# Substitutions in a minibinder against a phage tail assembly protein

The target is a bacterial phage tail assembly protein, possibly a single domain of it. Its site combines a helical stretch from Y23 to E29, a loop from M30 to S34, the helical K35, and another helical surface from I66 to S81.

Target sequence: MKKNITLTINGDDIRFEVDNDDYNKFVNEMQPTSKVAPAQNFLMRTVVADDKDALKKLLELPGAGIDIVGNLVQEYTPALSITVGKSSVPPSE

Starting binder, 89 residues: SNNDPKILEVLQKGDYRFYLIKNAKGQMILQAVGSSPESKKAIPKAFEKYIEKKAGKKQFPISNFLVFEDATLEELKEVADEIYDILQQ

Predicted complex (target, then binder):
Amino acid sequence: MKKNITLTINGDDIRFEVDNDDYNKFVNEMQPTSKVAPAQNFLMRTVVADDKDALKKLLELPGAGIDIVGNLVQEYTPALSITVGKSSVPPSE
Amino acid sequence: SNNDPKILEVLQKGDYRFYLIKNAKGQMILQAVGSSPESKKAIPKAFEKYIEKKAGKKQFPISNFLVFEDATLEELKEVADEIYDILQQ
């Protein structure tokens, strides 16, 4: 399921389309000591085409990719949690 | 043939949810997510503080992810407990 997420970063709205395959690739690419490249790959793979140049400019800032991915994934991951109605754990009233 | 990461366990601790994940390369991953803007914002600082305590420092967590080459599931649960303790400070 694709989810559309907009982040406001330094006053710019950057739009992303994220699905479970994007998330799974990101999780599989991570290394204990090499996290910048997986973060950049995830962002460039998921950014809406019209916003790609603005994102590239933001990524020139040190550590920006790591910060942006963290916010993006937190917005994506809660959506996955909302779909837990298929879980064997009964929902609370 | 199983290329997808596996979520081995999900732990709910207050306003935080921890995903304990094994990826396709066999690495163990701890992901944390907050339920409110405040809890979401607190996670990167807690992960940095955890790394400073354990490794002396130089590694950047990806904001709400920690990656371990050879941690066990029980070790990841211990990490989640330590991070939650930091978040409660």

All structures here are computed, and every verdict on binding is a prediction drawn from the modeled interface, with nothing measured. Each step modifies the reference, meaning the best design so far, and is compared with it.

## Step 1: S63A

In this model, S63A appears to leave the binder better at binding the target. Serine and alanine in this loop both just graze target I66 and G70. Nearby, binder F60 gains packing on target Q31 and P32, and binder P61 gains a backbone hydrogen bond to target K35, though binder I29 and V67 lose some packing. A small nonpolar residue may help the loop settle. S63A is carried forward.

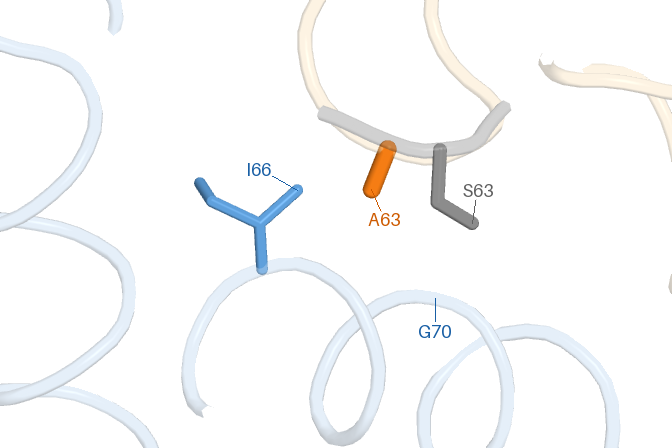
S63A beside target I66 and G70, with the old side chain gray, the new one orange and target residues blue. The close-ups each come from a single predicted structure, whose polar contacts are dashed; the description keeps to bonds found in a majority of the models.

## Step 2: N23H

With N23H on the binder, predicted binding goes down. Histidine keeps this strand position's hydrogen bond to the target V27 backbone and adds packing on N28. However, binder P5 and A24 lose their contacts with target N28, and binder K25 loses its hydrogen bond to the target M30 backbone. The ring probably crowds its neighbors.

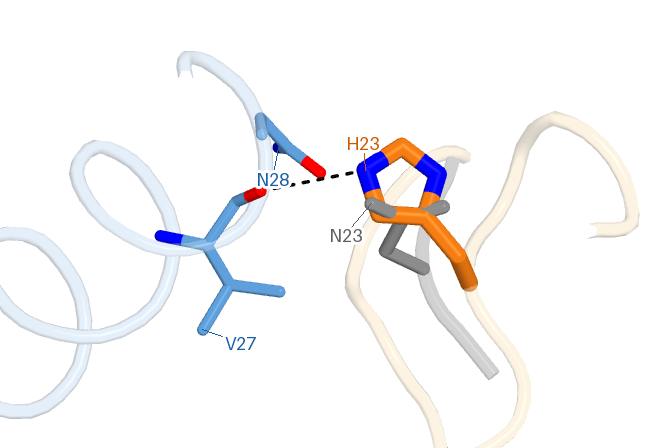
N23H with target V27 and N28.

## Step 3: F65T

Taken alone, the F65T variant is predicted to bind far less tightly than the reference. From its strand, the phenylalanine packs against target Y23, F26, V27, M30 and V73. Threonine reaches only M30, and the binder shifts position. This hydrophobic patch seems to need a large nonpolar side chain to cover it.

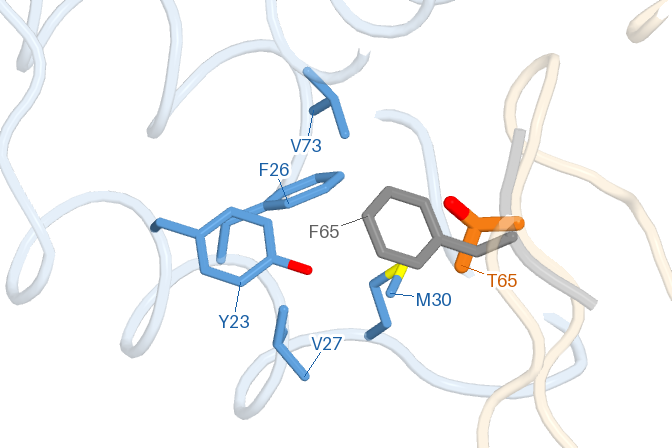
F65T with target Y23, F26, V27, M30 and V73.

## Step 4: A24F

Assuming the binder acquires A24F, the complex is expected to be about as stable as before. Either residue in this loop hydrogen bonds to target N28 through its own backbone, and the added ring finds nothing on the target to pack against. The reference keeps alanine.

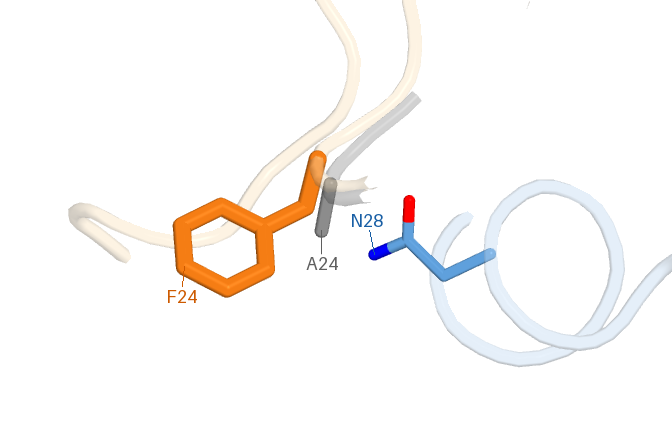
A24F with target N28.

## Step 5: K40M

K40M comes out as a predicted regression from the reference. The lysine, on the binder's helix, packs on target Q74 and forms a salt bridge with E75. Methionine preserves the packing but has no charge to offer, which is the likely cost. Binder V33 also loses target P78, while binder V10 picks up target I82.

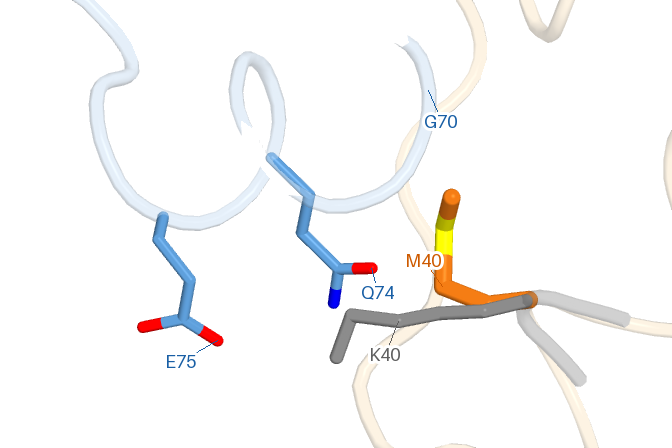
K40M with target G70, Q74 and E75.

## Step 6: Y19W

My guess from the model is that Y19W leaves binding essentially unchanged. Both aromatics pack on target T77 from this strand, and the larger ring reaches no new partner. Tyrosine stays.

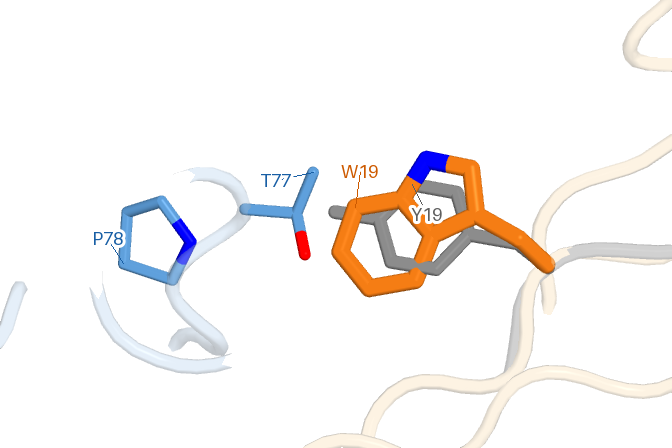
Y19W with target T77 and P78, the old binder laid onto the new pose.

## Step 7: D4Y, N23M and F60Y

In this model, D4Y, N23M and F60Y together appear to leave the binder far worse at binding. In the reference, loop residue D4 hydrogen bonds to target N24, binder N23 to the target V27 backbone, and strand residue F60 packs on target M30, Q31, P32 and K35. The variant cannot be placed reliably on the target, so its contacts are unknown and no single substitution can be blamed.

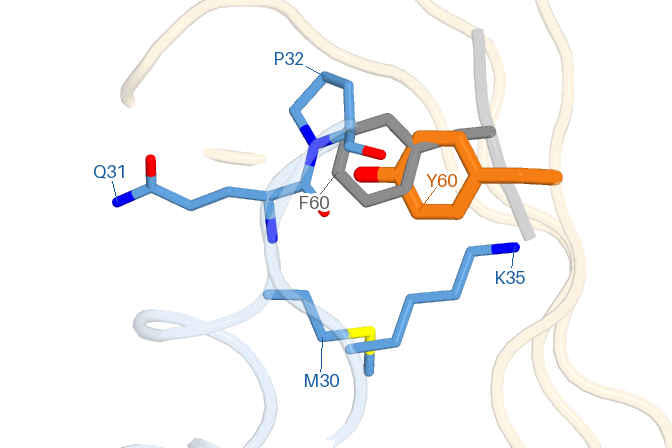
F60Y with target M30, Q31, P32 and K35.

## Step 8: N23V, F60Y and N64L

With N23V, F60Y and N64L on the binder, predicted binding falls sharply. Valine cannot make the side-chain hydrogen bond to target V27, and tyrosine retains only target P32 of the phenylalanine's partners. Leucine, in a loop, adds target G70 to its contact with Q74. Hydrogen bonds from binder A24, K25 and P61 also disappear. Both this step and step 7 change positions 23 and 60, so their effects remain entangled.

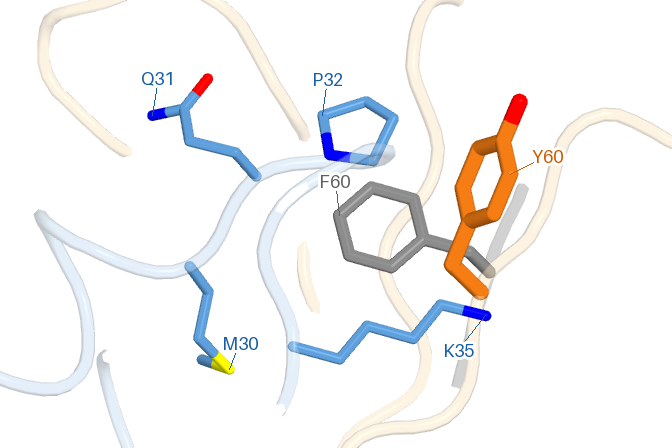
F60Y in this variant, with target M30, Q31, P32 and K35.

## Step 9: K40S

Taken alone, the K40S variant may well bind less tightly than the reference, according to the model. Serine hydrogen bonds to target Q74 but gives up the packing there and the salt bridge to E75. Binder V33 and N64 lose packing too. Since neither a nonpolar nor a polar neutral residue matches lysine, the positive charge probably matters.

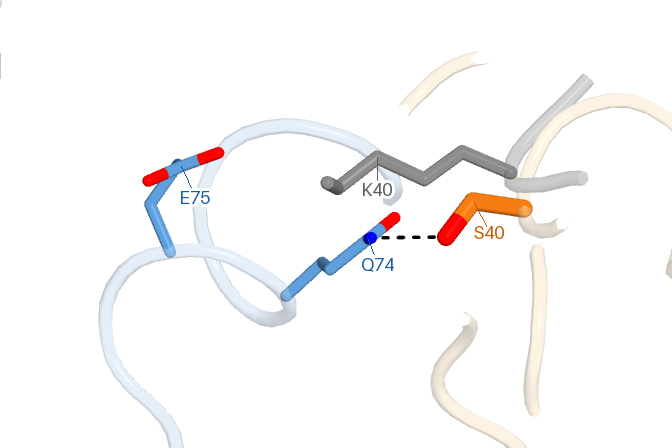
K40S with target Q74 and E75.

## Step 10: Q31D

Assuming the binder acquires Q31D, the modeled complex is less stable. This strand glutamine hydrogen bonds to target Y23 and T77 and also packs on Y23. Aspartate keeps only the bond to Y23, and new hydrogen bonds from binder A32 and N64 do not make up the difference. It is probably too short to span the site, and its charge may be costly to bury.

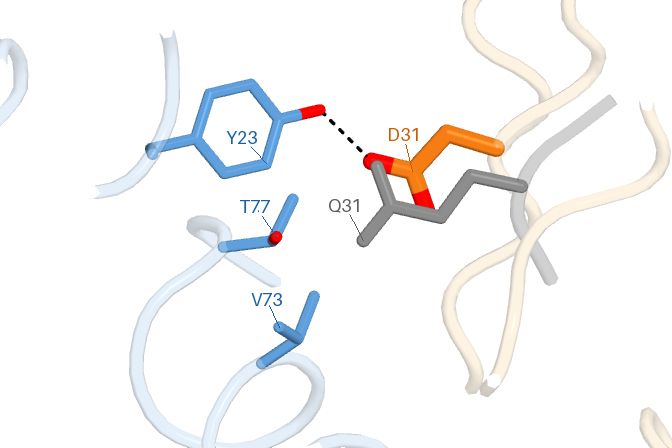
Binder Q31D with target Y23, V73 and T77.

## Step 11: K40R, I62M and E69D

K40R, I62M and E69D bring no real predicted change from the reference. Arginine preserves the packing on target Q74 and the salt bridge to E75. Methionine at strand position 62 keeps target M30 and K35 and adds F26, while the shorter aspartate in the loop loses a faint touch on target P32. These conservative swaps look tolerated as a set, although small effects could cancel. None is kept.

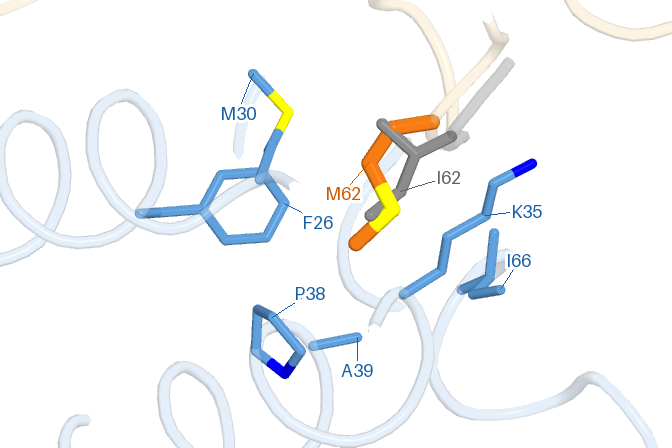
I62M with target F26, M30, K35, P38, A39 and I66.

## Step 12: P61V

My guess from the model is that P61V strengthens binding. Both residues make a backbone hydrogen bond to target K35, and the only contact change is that binder V67 loses target M30, so the contacts do not explain the gain. Valine generally suits a strand better than proline does, which could contribute. P61V joins the reference.

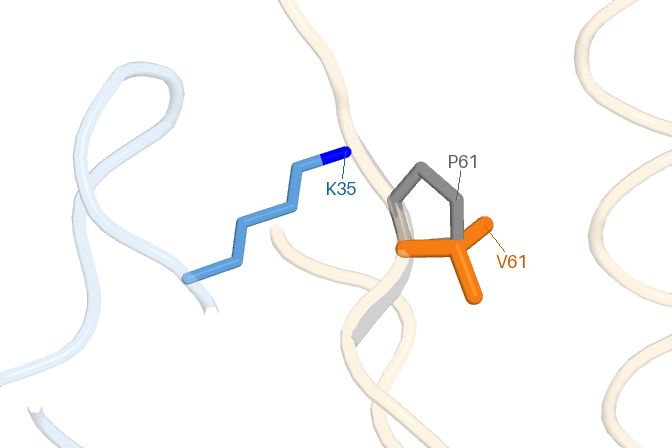
P61V with target K35.

## Step 13: Q27M, K53L and G56E

In this model, Q27M, K53L and G56E together appear to leave the binder better at binding. Strand position 27 goes from brushing target M30 to brushing M30, Q31 and P32. Helix position 53 and loop position 56 have no lasting target contact before or after.

Elsewhere, binder K25 gains packing on target Q31, binder I62 on target F26, and binder E69 on target P32. Hydrogen bonds from binder K25 and V61 are lost, as is binder F60's packing on target M30. The benefit may be indirect and cannot be assigned to one substitution. All three are carried forward.

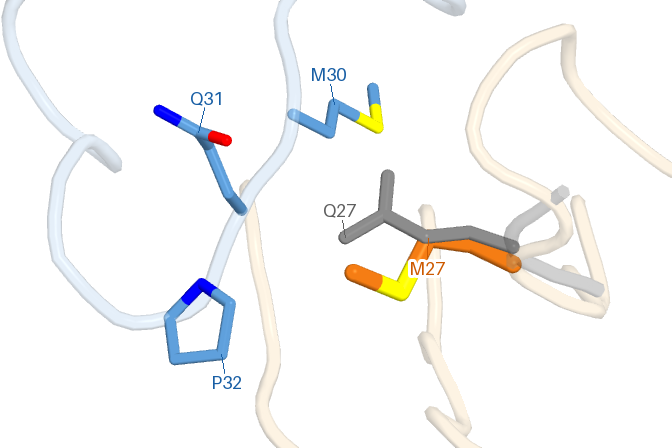
Q27M with target M30, Q31 and P32.

## Step 14: P37E

With P37E on the binder, predicted binding is flat. This helix proline has no lasting target contact, whereas glutamate brings a negative charge close to target E75. Any repulsion may be offset by binder Y19 gaining a hydrogen bond to the target P78 backbone and binder F60 regaining target M30. Proline stays.

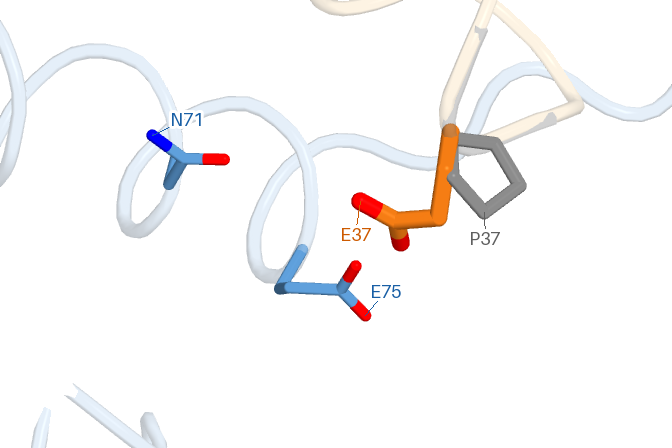
P37E with target N71 and E75.

## Step 15: F60R

Taken alone, the F60R variant is expected to bind less tightly than the reference. Phenylalanine packs on target Q31, P32 and K35, but arginine only skims P32 and S34. Binder F65 also loses target Y23. A flat nonpolar ring seems to suit this loop better than a flexible, positive side chain, especially with target K35 nearby.

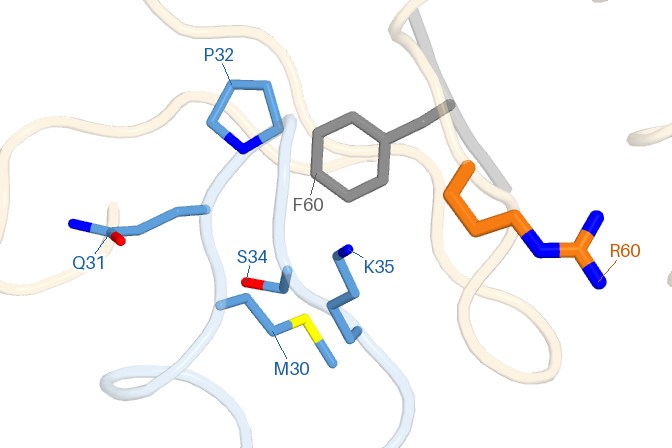
F60R with target M30, Q31, P32, S34 and K35.

## Step 16: P5I, I62P and A63Y

Assuming the binder acquires P5I, I62P and A63Y, the modeled complex is far less stable. Isoleucine at loop position 5 trades target N28 for Y23. Proline at 62 keeps target F26 but exchanges M30 and K35 for I66 and V69, and tyrosine at 63 only grazes target I66, where alanine packs. Binder F60 loses target Q31 and P32 as well. A strand proline and a bulky neighbor could each distort this segment, but this step cannot separate the three changes.

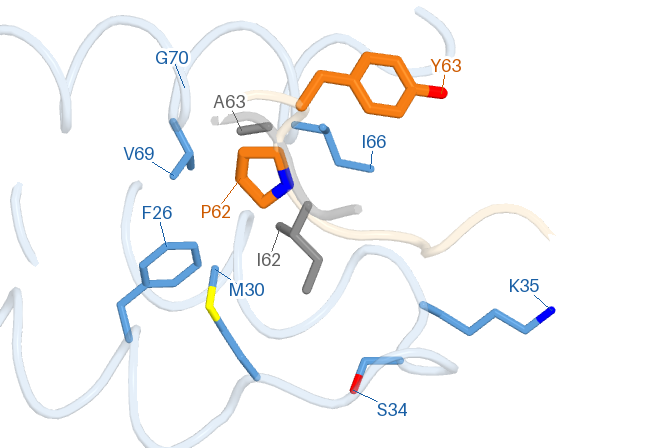
I62P and A63Y with target F26, M30, S34, K35, I66, V69 and G70.

## Step 17: A63W

A63W is a large predicted regression from the reference. Tryptophan packs on target G70 in place of I66. Binder K25 loses target Q31, binder I62 loses target F26, and binder K40 loses a backbone hydrogen bond to target Q74. Losses this widespread suggest that the ring wedges the surfaces apart, which fits alanine doing well here and the tyrosine-containing variant doing poorly.

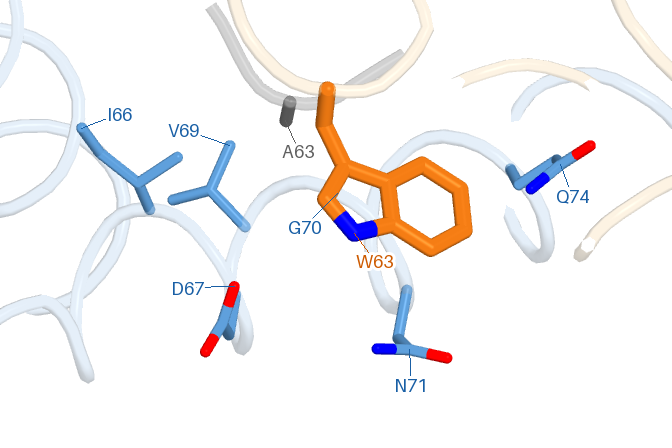
A63W with target I66, D67, V69, G70, N71 and Q74.

## The best design and what the target wants

The best design comes from step 13 and carries Q27M, K53L, G56E, P61V and S63A. It is predicted to bind far better than the start, with a confidently modeled interface.

Final sequence: SNNDPKILEVLQKGDYRFYLIKNAKGMMILQAVGSSPESKKAIPKAFEKYIELKAEKKQFVIANFLVFEDATLEELKEVADEIYDILQQ

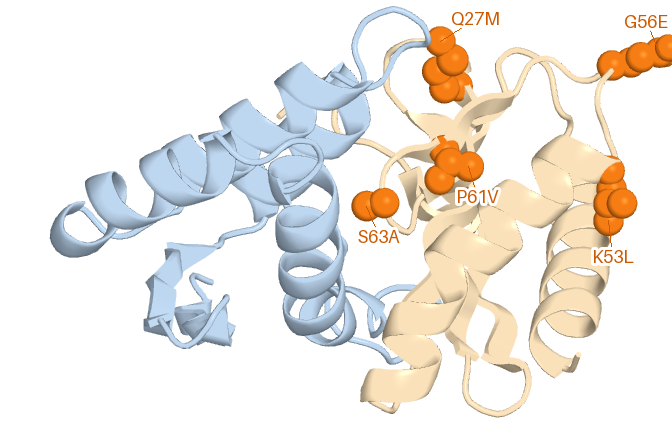
The whole final complex, with the target pale blue, the binder pale orange and side chains that differ from the start as orange spheres.

The predictions favor a hydrophobic center. Binder F65 supplies a large aromatic over target Y23, F26, V27, M30 and V73, with a nonpolar residue at 62 alongside and F60 against the target's loop. Binder position 63 does best with a small nonpolar side chain, and valine is preferred to proline at 61.

Around that center, they favor well-matched polar groups: binder N23 for the target V27 backbone, binder Q31 to bridge target Y23 and T77, and a long, positive side chain at 40 for target E75. Extra bulk at binder 19 or 24 brings no predicted gain.

The changes to avoid, on these predictions, are shrinking binder F65 or Q31, neutralizing position 40, and placing histidine at 23, arginine at 60 or a large ring at 63. The substitutions that survive all lie beside the main contacts or away from the target, and they leave those anchoring side chains in place.